The starting design is a nanobody set against a largely helical face of its target, a DUF6455 family protein from Rhodobacterales.

Target sequence: MSSNILHLGDPVTHFWMTRAVARIMGVNLSDAMAEGALSAKAYSDMVTTCRKCPLVAECQHWLATEAVPQNAAFEGCPNRCTLERLQ

Starting nanobody: QVQLVESGGGLVRPGGSLRLSCAASGSLSDFGMMGWYRQAPGKQRELVARIILYSIIAYADSVKGRFTISRDNAKNAVYLQMNSLKPEDTAVYYCNADGASLDEVEYWGQGTQVTVSS

Backbone model:
């Protein structure tokens, strides 16, 4: 238990997974920050949330199979509500 | 500032092949998400292929099995190998890359024309 809990996902990998999920949903996170819809703190929290996600393999499969815009992230994405609000 | 320049487009008959290249003026090692998009006249721009880091690759259903995206950091380039080309692949093809920091914007090339015609 503790070794699995102590291993947060790789920060670089999850930074890009977070951006990729958003992009498939039609959300550009850098634009959202520039427009004031997303604070730097909230963005950092999204990445940390993604690093804690137990569904990495499912997310990566979804990222590899979804090339057209989607209204929602894969079902278990912990950032789904935040991303939908930014749409 | 990074500039992306596409090359390799042209006129080709159905069933032919082309290899598109995207050269960057900066280091591509700073970009973890890159892709190719295309836009046909009167249509919205659509994703053709995306590569995240070096291993998460997505293709549009219409190009799966025919197109291959790759990146070569030593040559500072991203490629799109296009085989078994169809008239429906006719479009301007654009290279895209996202910056590594929270504040960086995405970058787009100017596009290269691909025409598949008898």
């Amino acid at each position: 238990m503790s070794s699995n809990i102590l291993h947060l996902g790789d920060p670089v990998t999850h930074f890009w997974m977070t951006r990729a999920v958003a992009r498939i949903m039609g959300v550009n996170l850098s634009d959202a920050m520039a427009e004031g819809a997303l604070s730097a703190k909230a963005y950092s929290d999204m990445v940390t949330t993604c690093r804690k996600c137990p569904l990495v393999a499912e997310c990566q499969h979804w990222l590899a199979t979804e090339a057209v815009p989607q209204n929602a992230a894969f079902e278990g994405c912990p950032n789904r509500c935040t991303l939908e609000r930014l749409q | 500032q990074v500039q992306l320049v596409e090359s390799g487009g042209g006129l080709v008959r159905p069933g032919g092949s082309l290899r598109l290249s995207c050269a960057a003026s900066g280091s591509l090692s700073d970009f973890g998400m890159m892709g190719w998009y295309r836009q046909a006249p009167g249509k919205q721009r659509e994703l053709v292929a995306r590569i995240i880091l070096y291993s998460i690759i997505a293709y549009a259903d219409s190009v799966k099995g025919r197109f291959t995206i790759s990146r070569d950091n030593a040559k500072n380039a991203v490629y799109l190998q296009m085989n078994s080309l169809k008239p429906e692949d006719t479009a301007v093809y654009y290279c895209n890359a996202d910056g590594a920091s929270l504040d960086e914007v995405e970058y787009w090339g100017q596009g290269t024309q691909v025409t598949v015609s008898s």

Numbering runs sequentially along each chain, not by an antibody scheme. The nanobody's CDR1 and CDR2 lay hydrophobic side chains against target W16, A20 and L63, while acidic residues in CDR3 meet target R19 and R23. Every structure and binding effect here is computed, not measured in a laboratory. Each mutant is compared with the parent sequence, the best design so far, and every swap is in the nanobody.

## Mutant 1: R50T

R50 in CDR2 grazes target R23, I24 and E66. Which way does R50T shift predicted affinity?

Prediction: Sharply downward. The mutant has no reliable placement on the target. Arginine's reach, or its positive charge near target E66, may matter more than its light contacts suggest.

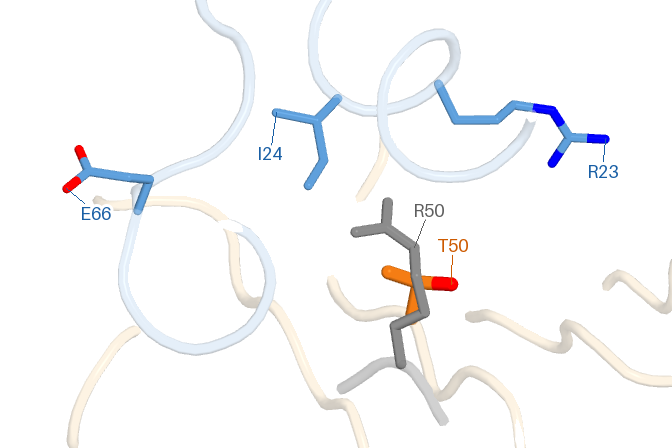
R50T beside target R23, I24 and E66, with the old side chain gray, the new one orange and target residues blue. Throughout, dashed lines are the polar contacts of just the one model drawn; some don't hold up in repeat predictions, and the text doesn't count them.

## Mutant 2: G32I

G32 in CDR1 just brushes target W16. Does G32I reduce modelled binding?

Prediction: Yes, greatly. No convincing complex emerges. A branched side chain may crowd this spot, or the loop may need a backbone shape that favors glycine.

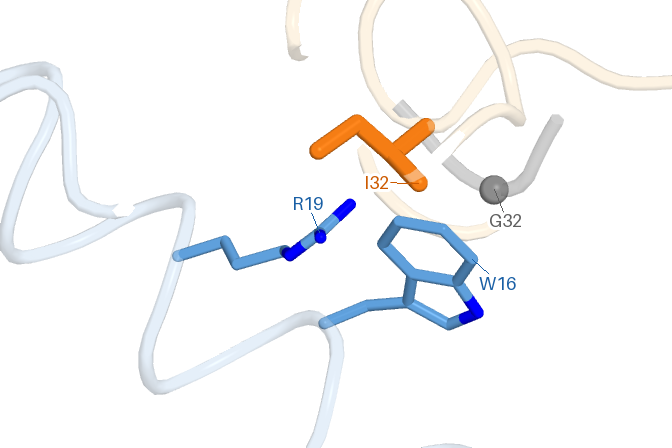
G32I near target W16 and R19.

## Mutant 3: D98E

D98 in CDR3 rests on target W16 and forms salt bridges with R19 and R23. Is it true that D98E leaves predicted binding unaffected?

Prediction: Yes, essentially. Glutamate keeps the same contacts, the flexible target arginines presumably accommodating its extra length. The parent keeps D98.

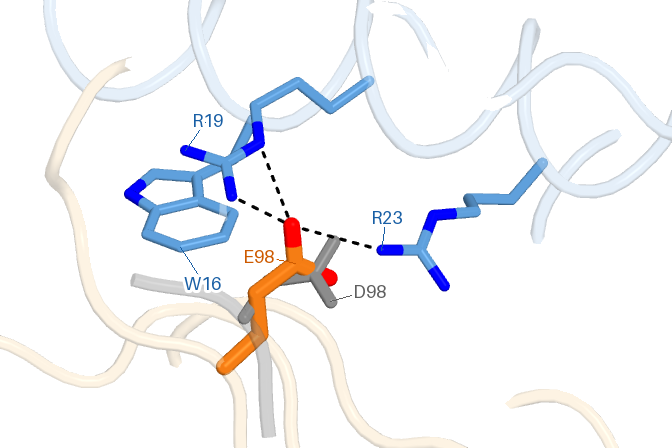
D98E with target W16, R19 and R23.

## Mutant 4: Y59W/D98R

Y59 in CDR2 skims target A67, while D98 pairs with the target arginines. Is Y59W/D98R better, worse or a tie?

Prediction: Far worse. Its position on the target becomes uncertain. Repulsion between R98 and target R19 and R23 is a plausible cause, but neither swap is tested alone.

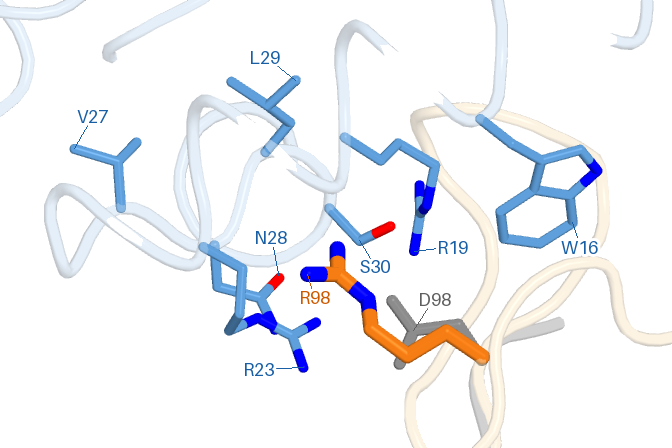
D98R, laid onto the parent's pose, near target W16, R19, R23 and S30.

## Mutant 5: L53F/G99T

L53 in CDR2 lies against target T13 and W16; G99 in CDR3 lightly meets F15, W16 and R19. Does L53F/G99T strengthen or weaken the modelled complex?

Prediction: Weakens it. F53 keeps target W16 but trades T13 for V12. T99 makes a backbone hydrogen bond to target R19, and nanobody E104 adds a salt bridge there. The ring may fit less well than leucine, though this pair cannot separate the swaps.

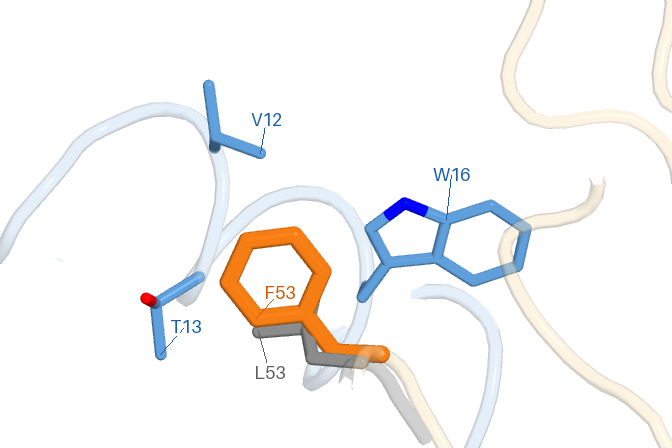
L53F with target V12, T13 and W16.

## Mutant 6: R50N

R50 sits at the fringe of target R23, I24 and E66. What does R50N do to the complex's predicted strength?

Prediction: Weakens it severely. No dependable binding arrangement appears. Like threonine, asparagine is short and neutral, so polarity alone seems unable to replace arginine.

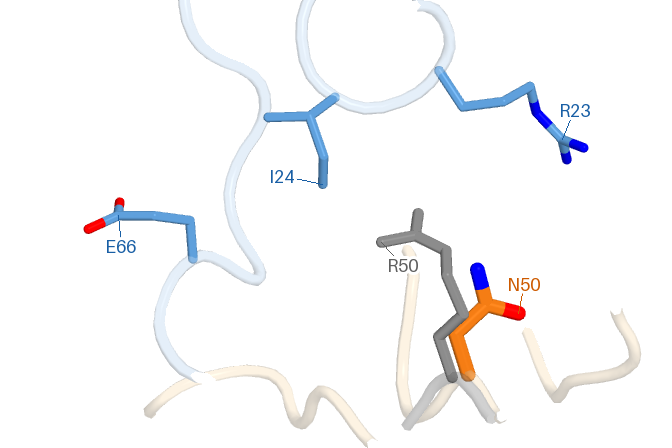
R50N beside target R23, I24 and E66.

## Mutant 7: G32A/Y59M

G32 and Y59 make glancing contact with target W16 and A67, respectively. In which direction does G32A/Y59M move predicted affinity?

Prediction: Downward. Neither new residue touches the target steadily, and nanobody L102 leaves target F15. Even a methyl group may disturb CDR1, but losing the tyrosine could also be responsible.

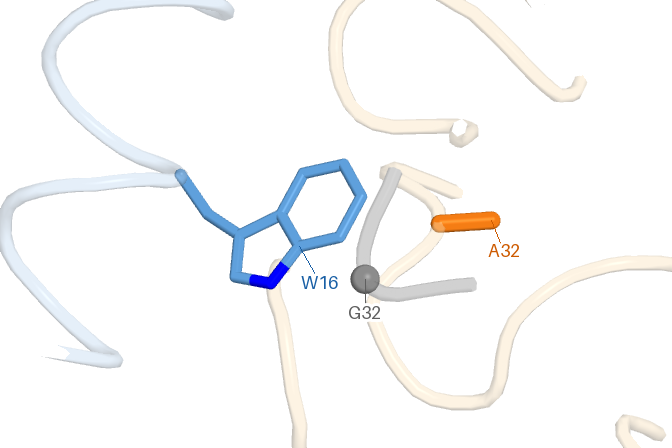
G32A next to target W16.

## Mutant 8: I52G/L102T

I52 in CDR2 nestles against target A20 and L63; L102 in CDR3 meets F15 and Y43. Does I52G/L102T lower modelled binding?

Prediction: Yes, by a wide margin. The nanobody finds no clear seat. Both swaps remove hydrophobic surface, a likely cost whose division between them is unknown.

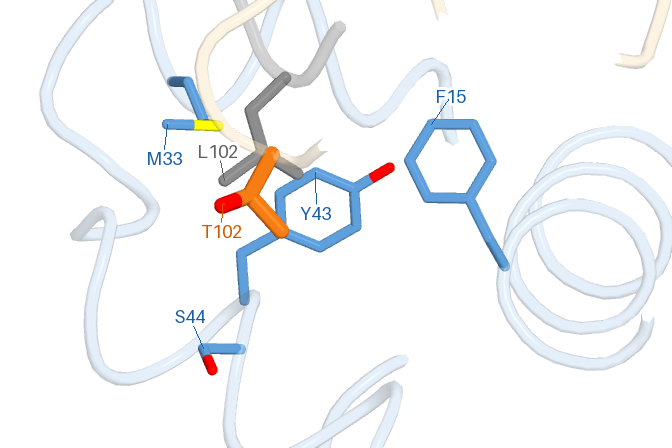
L102T among target F15, M33, Y43 and S44.

## Mutant 9: G32W

G32 offers target W16 only a slight touch. Would G32W leave predicted binding unchanged?

Prediction: No, it falls steeply. The complex cannot be modelled with confidence. Tryptophans can stack, but this position probably lacks the room or backbone geometry for one.

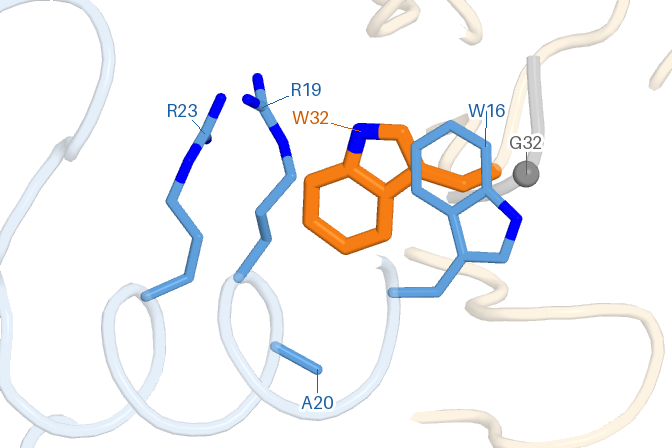
G32W near target W16, R19, A20 and R23.

## Mutant 10: G99P

G99 borders target F15, W16 and R19. Would you tag G99P better, worse or a tie?

Prediction: A tie. Proline still grazes target W16 and R19. Since it constrains the backbone, glycine's flexibility appears dispensable here. The parent stays unchanged.

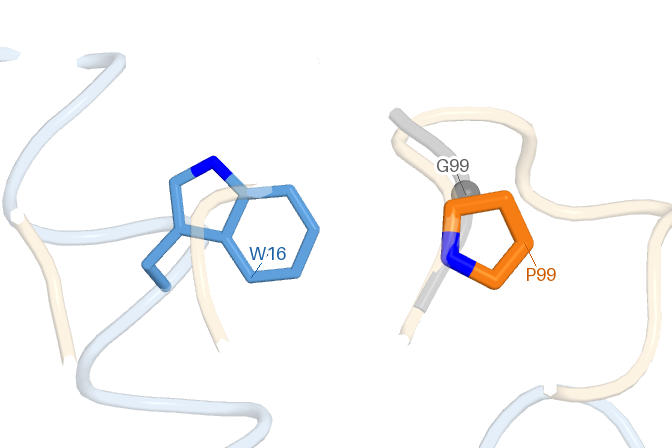
G99P beside target W16.

## Mutant 11: A100L

A100 in CDR3 brushes target F15 and W16. Does A100L make the modelled complex stronger or weaker?

Prediction: Weaker. Leucine presses against target W16 and nanobody E104 gains a salt bridge with R19, but nanobody L102 loses target Y43. The larger side chain may displace the loop.

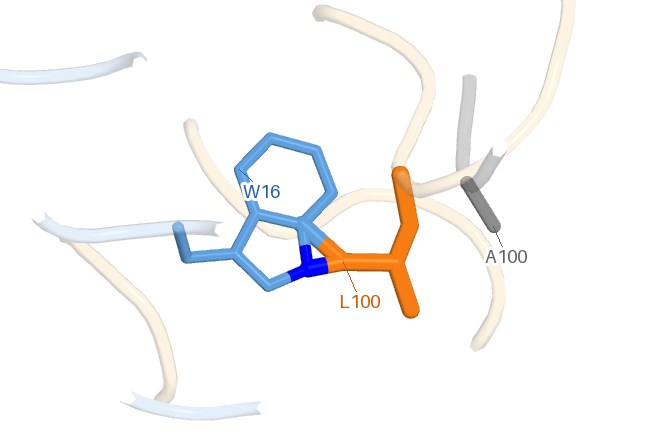
A100L next to target W16.

## Mutant 12: G32S

G32 lies at the edge of target W16. How does G32S affect the complex's predicted strength?

Prediction: Weakens it greatly. No settled placement results. With small, polar serine faring poorly alongside the bulky residues, the position seems to need glycine itself.

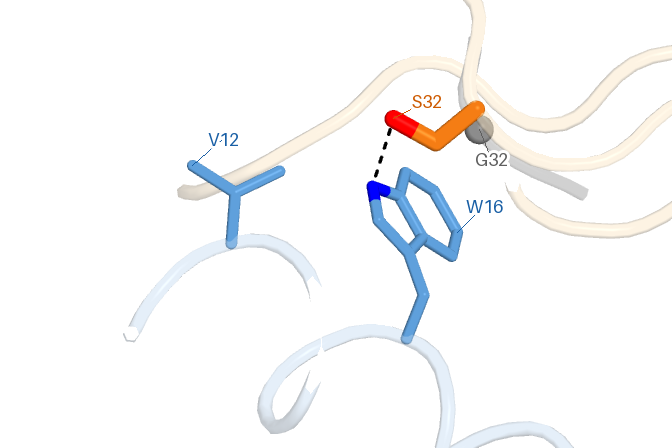
G32S near target V12 and W16.

## Mutant 13: G99T

G99 only skims target F15, W16 and R19. Where does G99T alone send predicted affinity?

Prediction: Neither up nor down. T99 stays peripheral, and nanobody A100 replaces L102 against target F15. The swap is not kept, but its neutrality points toward L53F as the likelier liability in mutant 5.

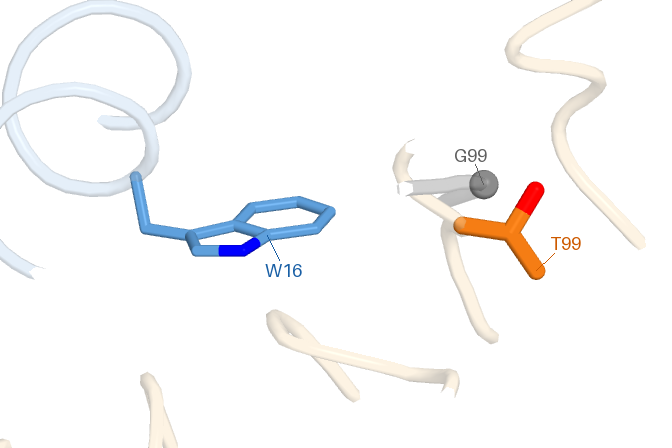
G99T beside target W16.

## Mutant 14: G99F

G99 has little hold on target F15, W16 or R19. Does G99F reduce modelled binding?

Prediction: No, binding holds. The new residue hardly engages the target. Nanobody A100 settles against target F15 and W16 while L102 leaves F15 and Y43, changes that may offset each other. The parent stands.

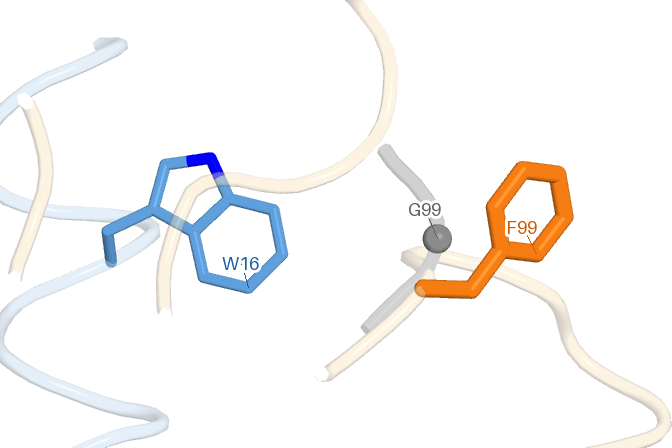
G99F beside target W16.

## Mutant 15: I56A

I56 in CDR2 sits against target Q60, L63 and A64. Is predicted binding indifferent to I56A?

Prediction: No, it drops. The mutant's placement is unreliable. Alanine is probably too short to cover this patch of target helix.

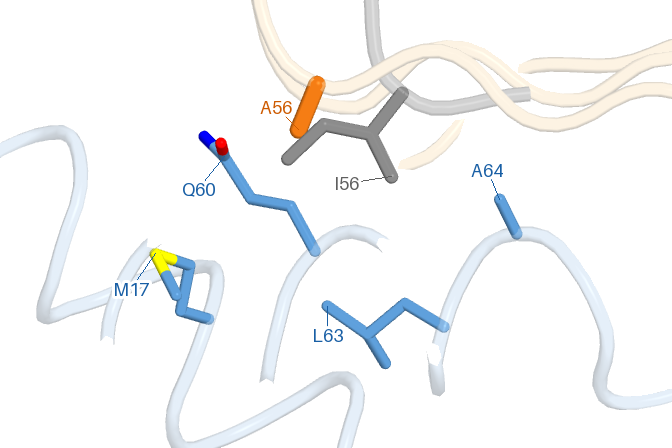
I56A with target M17, Q60, L63 and A64.

## Mutant 16: M33I/G99T

M33 in CDR1 lies across target W16, R19 and A20, while G99 grazes F15, W16 and R19. Better, worse or a tie for M33I/G99T?

Prediction: Better. I33 keeps methionine's partners, and T99 forms a backbone hydrogen bond to target R19. Nanobody R50 now rests on target I24 and hydrogen-bonds to the E66 backbone, while A100 replaces L102 at target F15. Because G99T alone ties, the gain probably comes from the more rigid isoleucine or from the pairing. Both swaps enter the parent sequence.

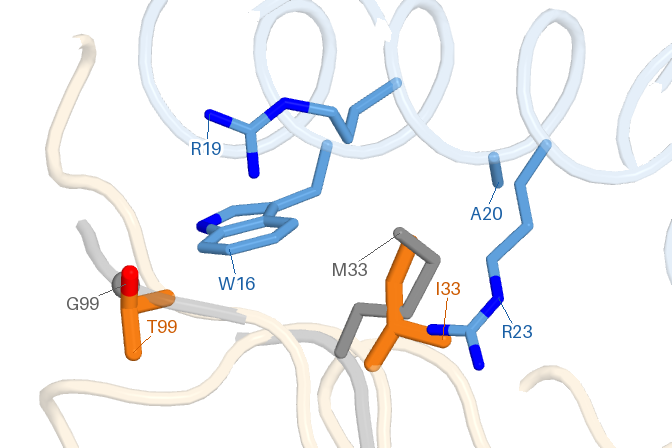
M33I/G99T with target W16, R19, A20 and R23.

## Mutant 17: A100T

In the new parent, A100 tucks against target F15 and W16. Does A100T strengthen or weaken the modelled complex?

Prediction: Weakens it. Threonine keeps target W16 but loses F15, while nanobody E104 picks up target N28. Together with A100L, this suggests that the aromatic patch suits a very small side chain.

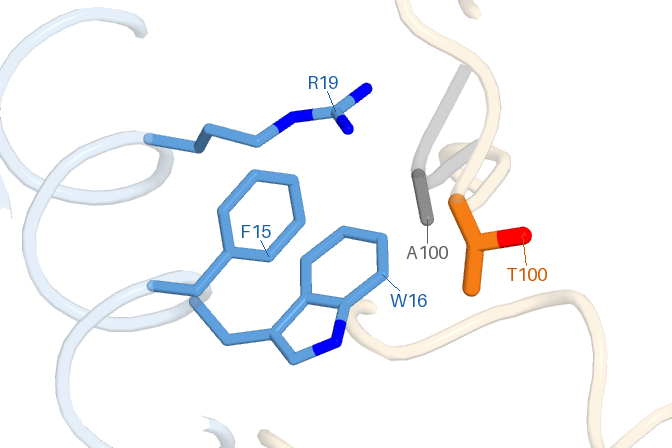
A100T with target F15, W16 and R19.

## Mutant 18: V105S

V105 in CDR3 has no lasting contact with the target. What does V105S do to the complex's predicted strength?

Prediction: Strengthens it. Serine hydrogen-bonds to target R19 and S30. Nanobody L102 regains target F15, though A100 loses W16. A hydroxyl likely suits this polar edge, where valine's side chain cannot hydrogen-bond. V105S joins the parent.

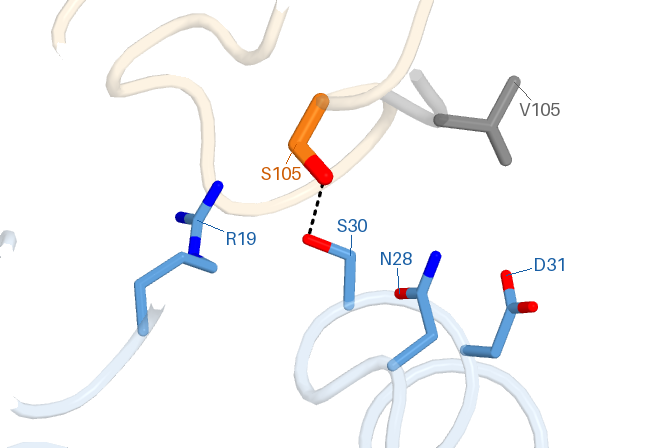
V105S near target R19, N28, S30 and D31.

## Mutant 19: M34L

M34 in CDR1 makes no steady contact with the target. Which way does M34L shift predicted affinity?

Prediction: Upward. L34 also stays clear of the target. Nanobody D98 gains a salt bridge with target R19, and A100 meets W16 and R19. Meanwhile, nanobody T99 and S101 lose backbone hydrogen bonds to R19, and L102 leaves target F15. These exchanges do not clearly explain the gain; leucine may adjust the loops from inside the fold. M34L is kept.

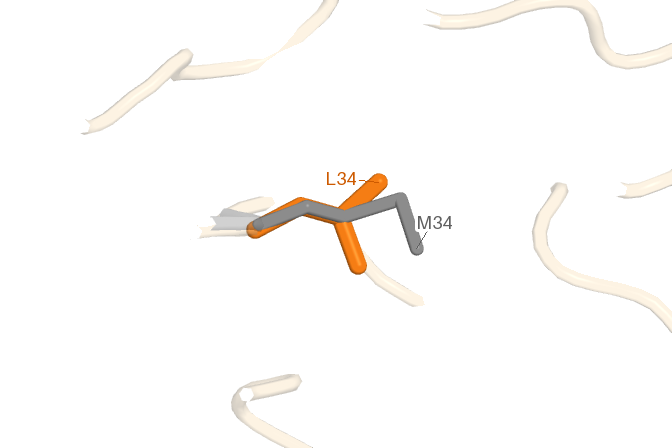
M34L, with no target residue close enough to be drawn.

## The resulting design

The best design is M33I/M34L/G99T/V105S. It is predicted to bind far better than the start, with a confidently modelled interface.

Final nanobody: QVQLVESGGGLVRPGGSLRLSCAASGSLSDFGILGWYRQAPGKQRELVARIILYSIIAYADSVKGRFTISRDNAKNAVYLQMNSLKPEDTAVYYCNADTASLDESEYWGQGTQVTVSS

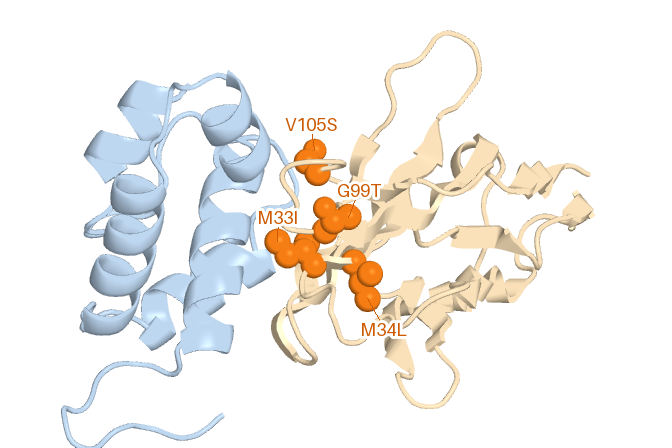
The whole final complex, with the target pale blue, the nanobody pale orange and side chains that differ from the start as orange spheres.

## What does this target want?

The predictions favor hydrophobic cover on the target's helices. Nanobody I33 lies on target W16, R19 and A20; I52 on A20 and L63; L53 on T13 and W16; and I56 on Q60, L63 and A64. Small A100 fits against target F15, W16 and R19.

They also favor acidic and polar partners for the target's arginines. Nanobody D98, where glutamate does about as well, pairs with target R19 and R23. Nanobody E106, Y37 and N96 also engage R23. At the polar edge, nanobody S105 hydrogen-bonds to target D31 in the final model. Nanobody R50 supplies a long side chain reaching target I24 and the E66 backbone. Away from the interface, leucine is preferred to methionine at nanobody position 34, while position 99 tolerates varied side chains.

The predictions argue against replacing nanobody G32, putting short neutral residues at 50, trimming I56 or enlarging A100. A positive charge at 98, an aromatic ring at 53, changes at 59 and loss of hydrophobic bulk at 52 and 102 also look unfavorable, though that evidence comes only from paired swaps.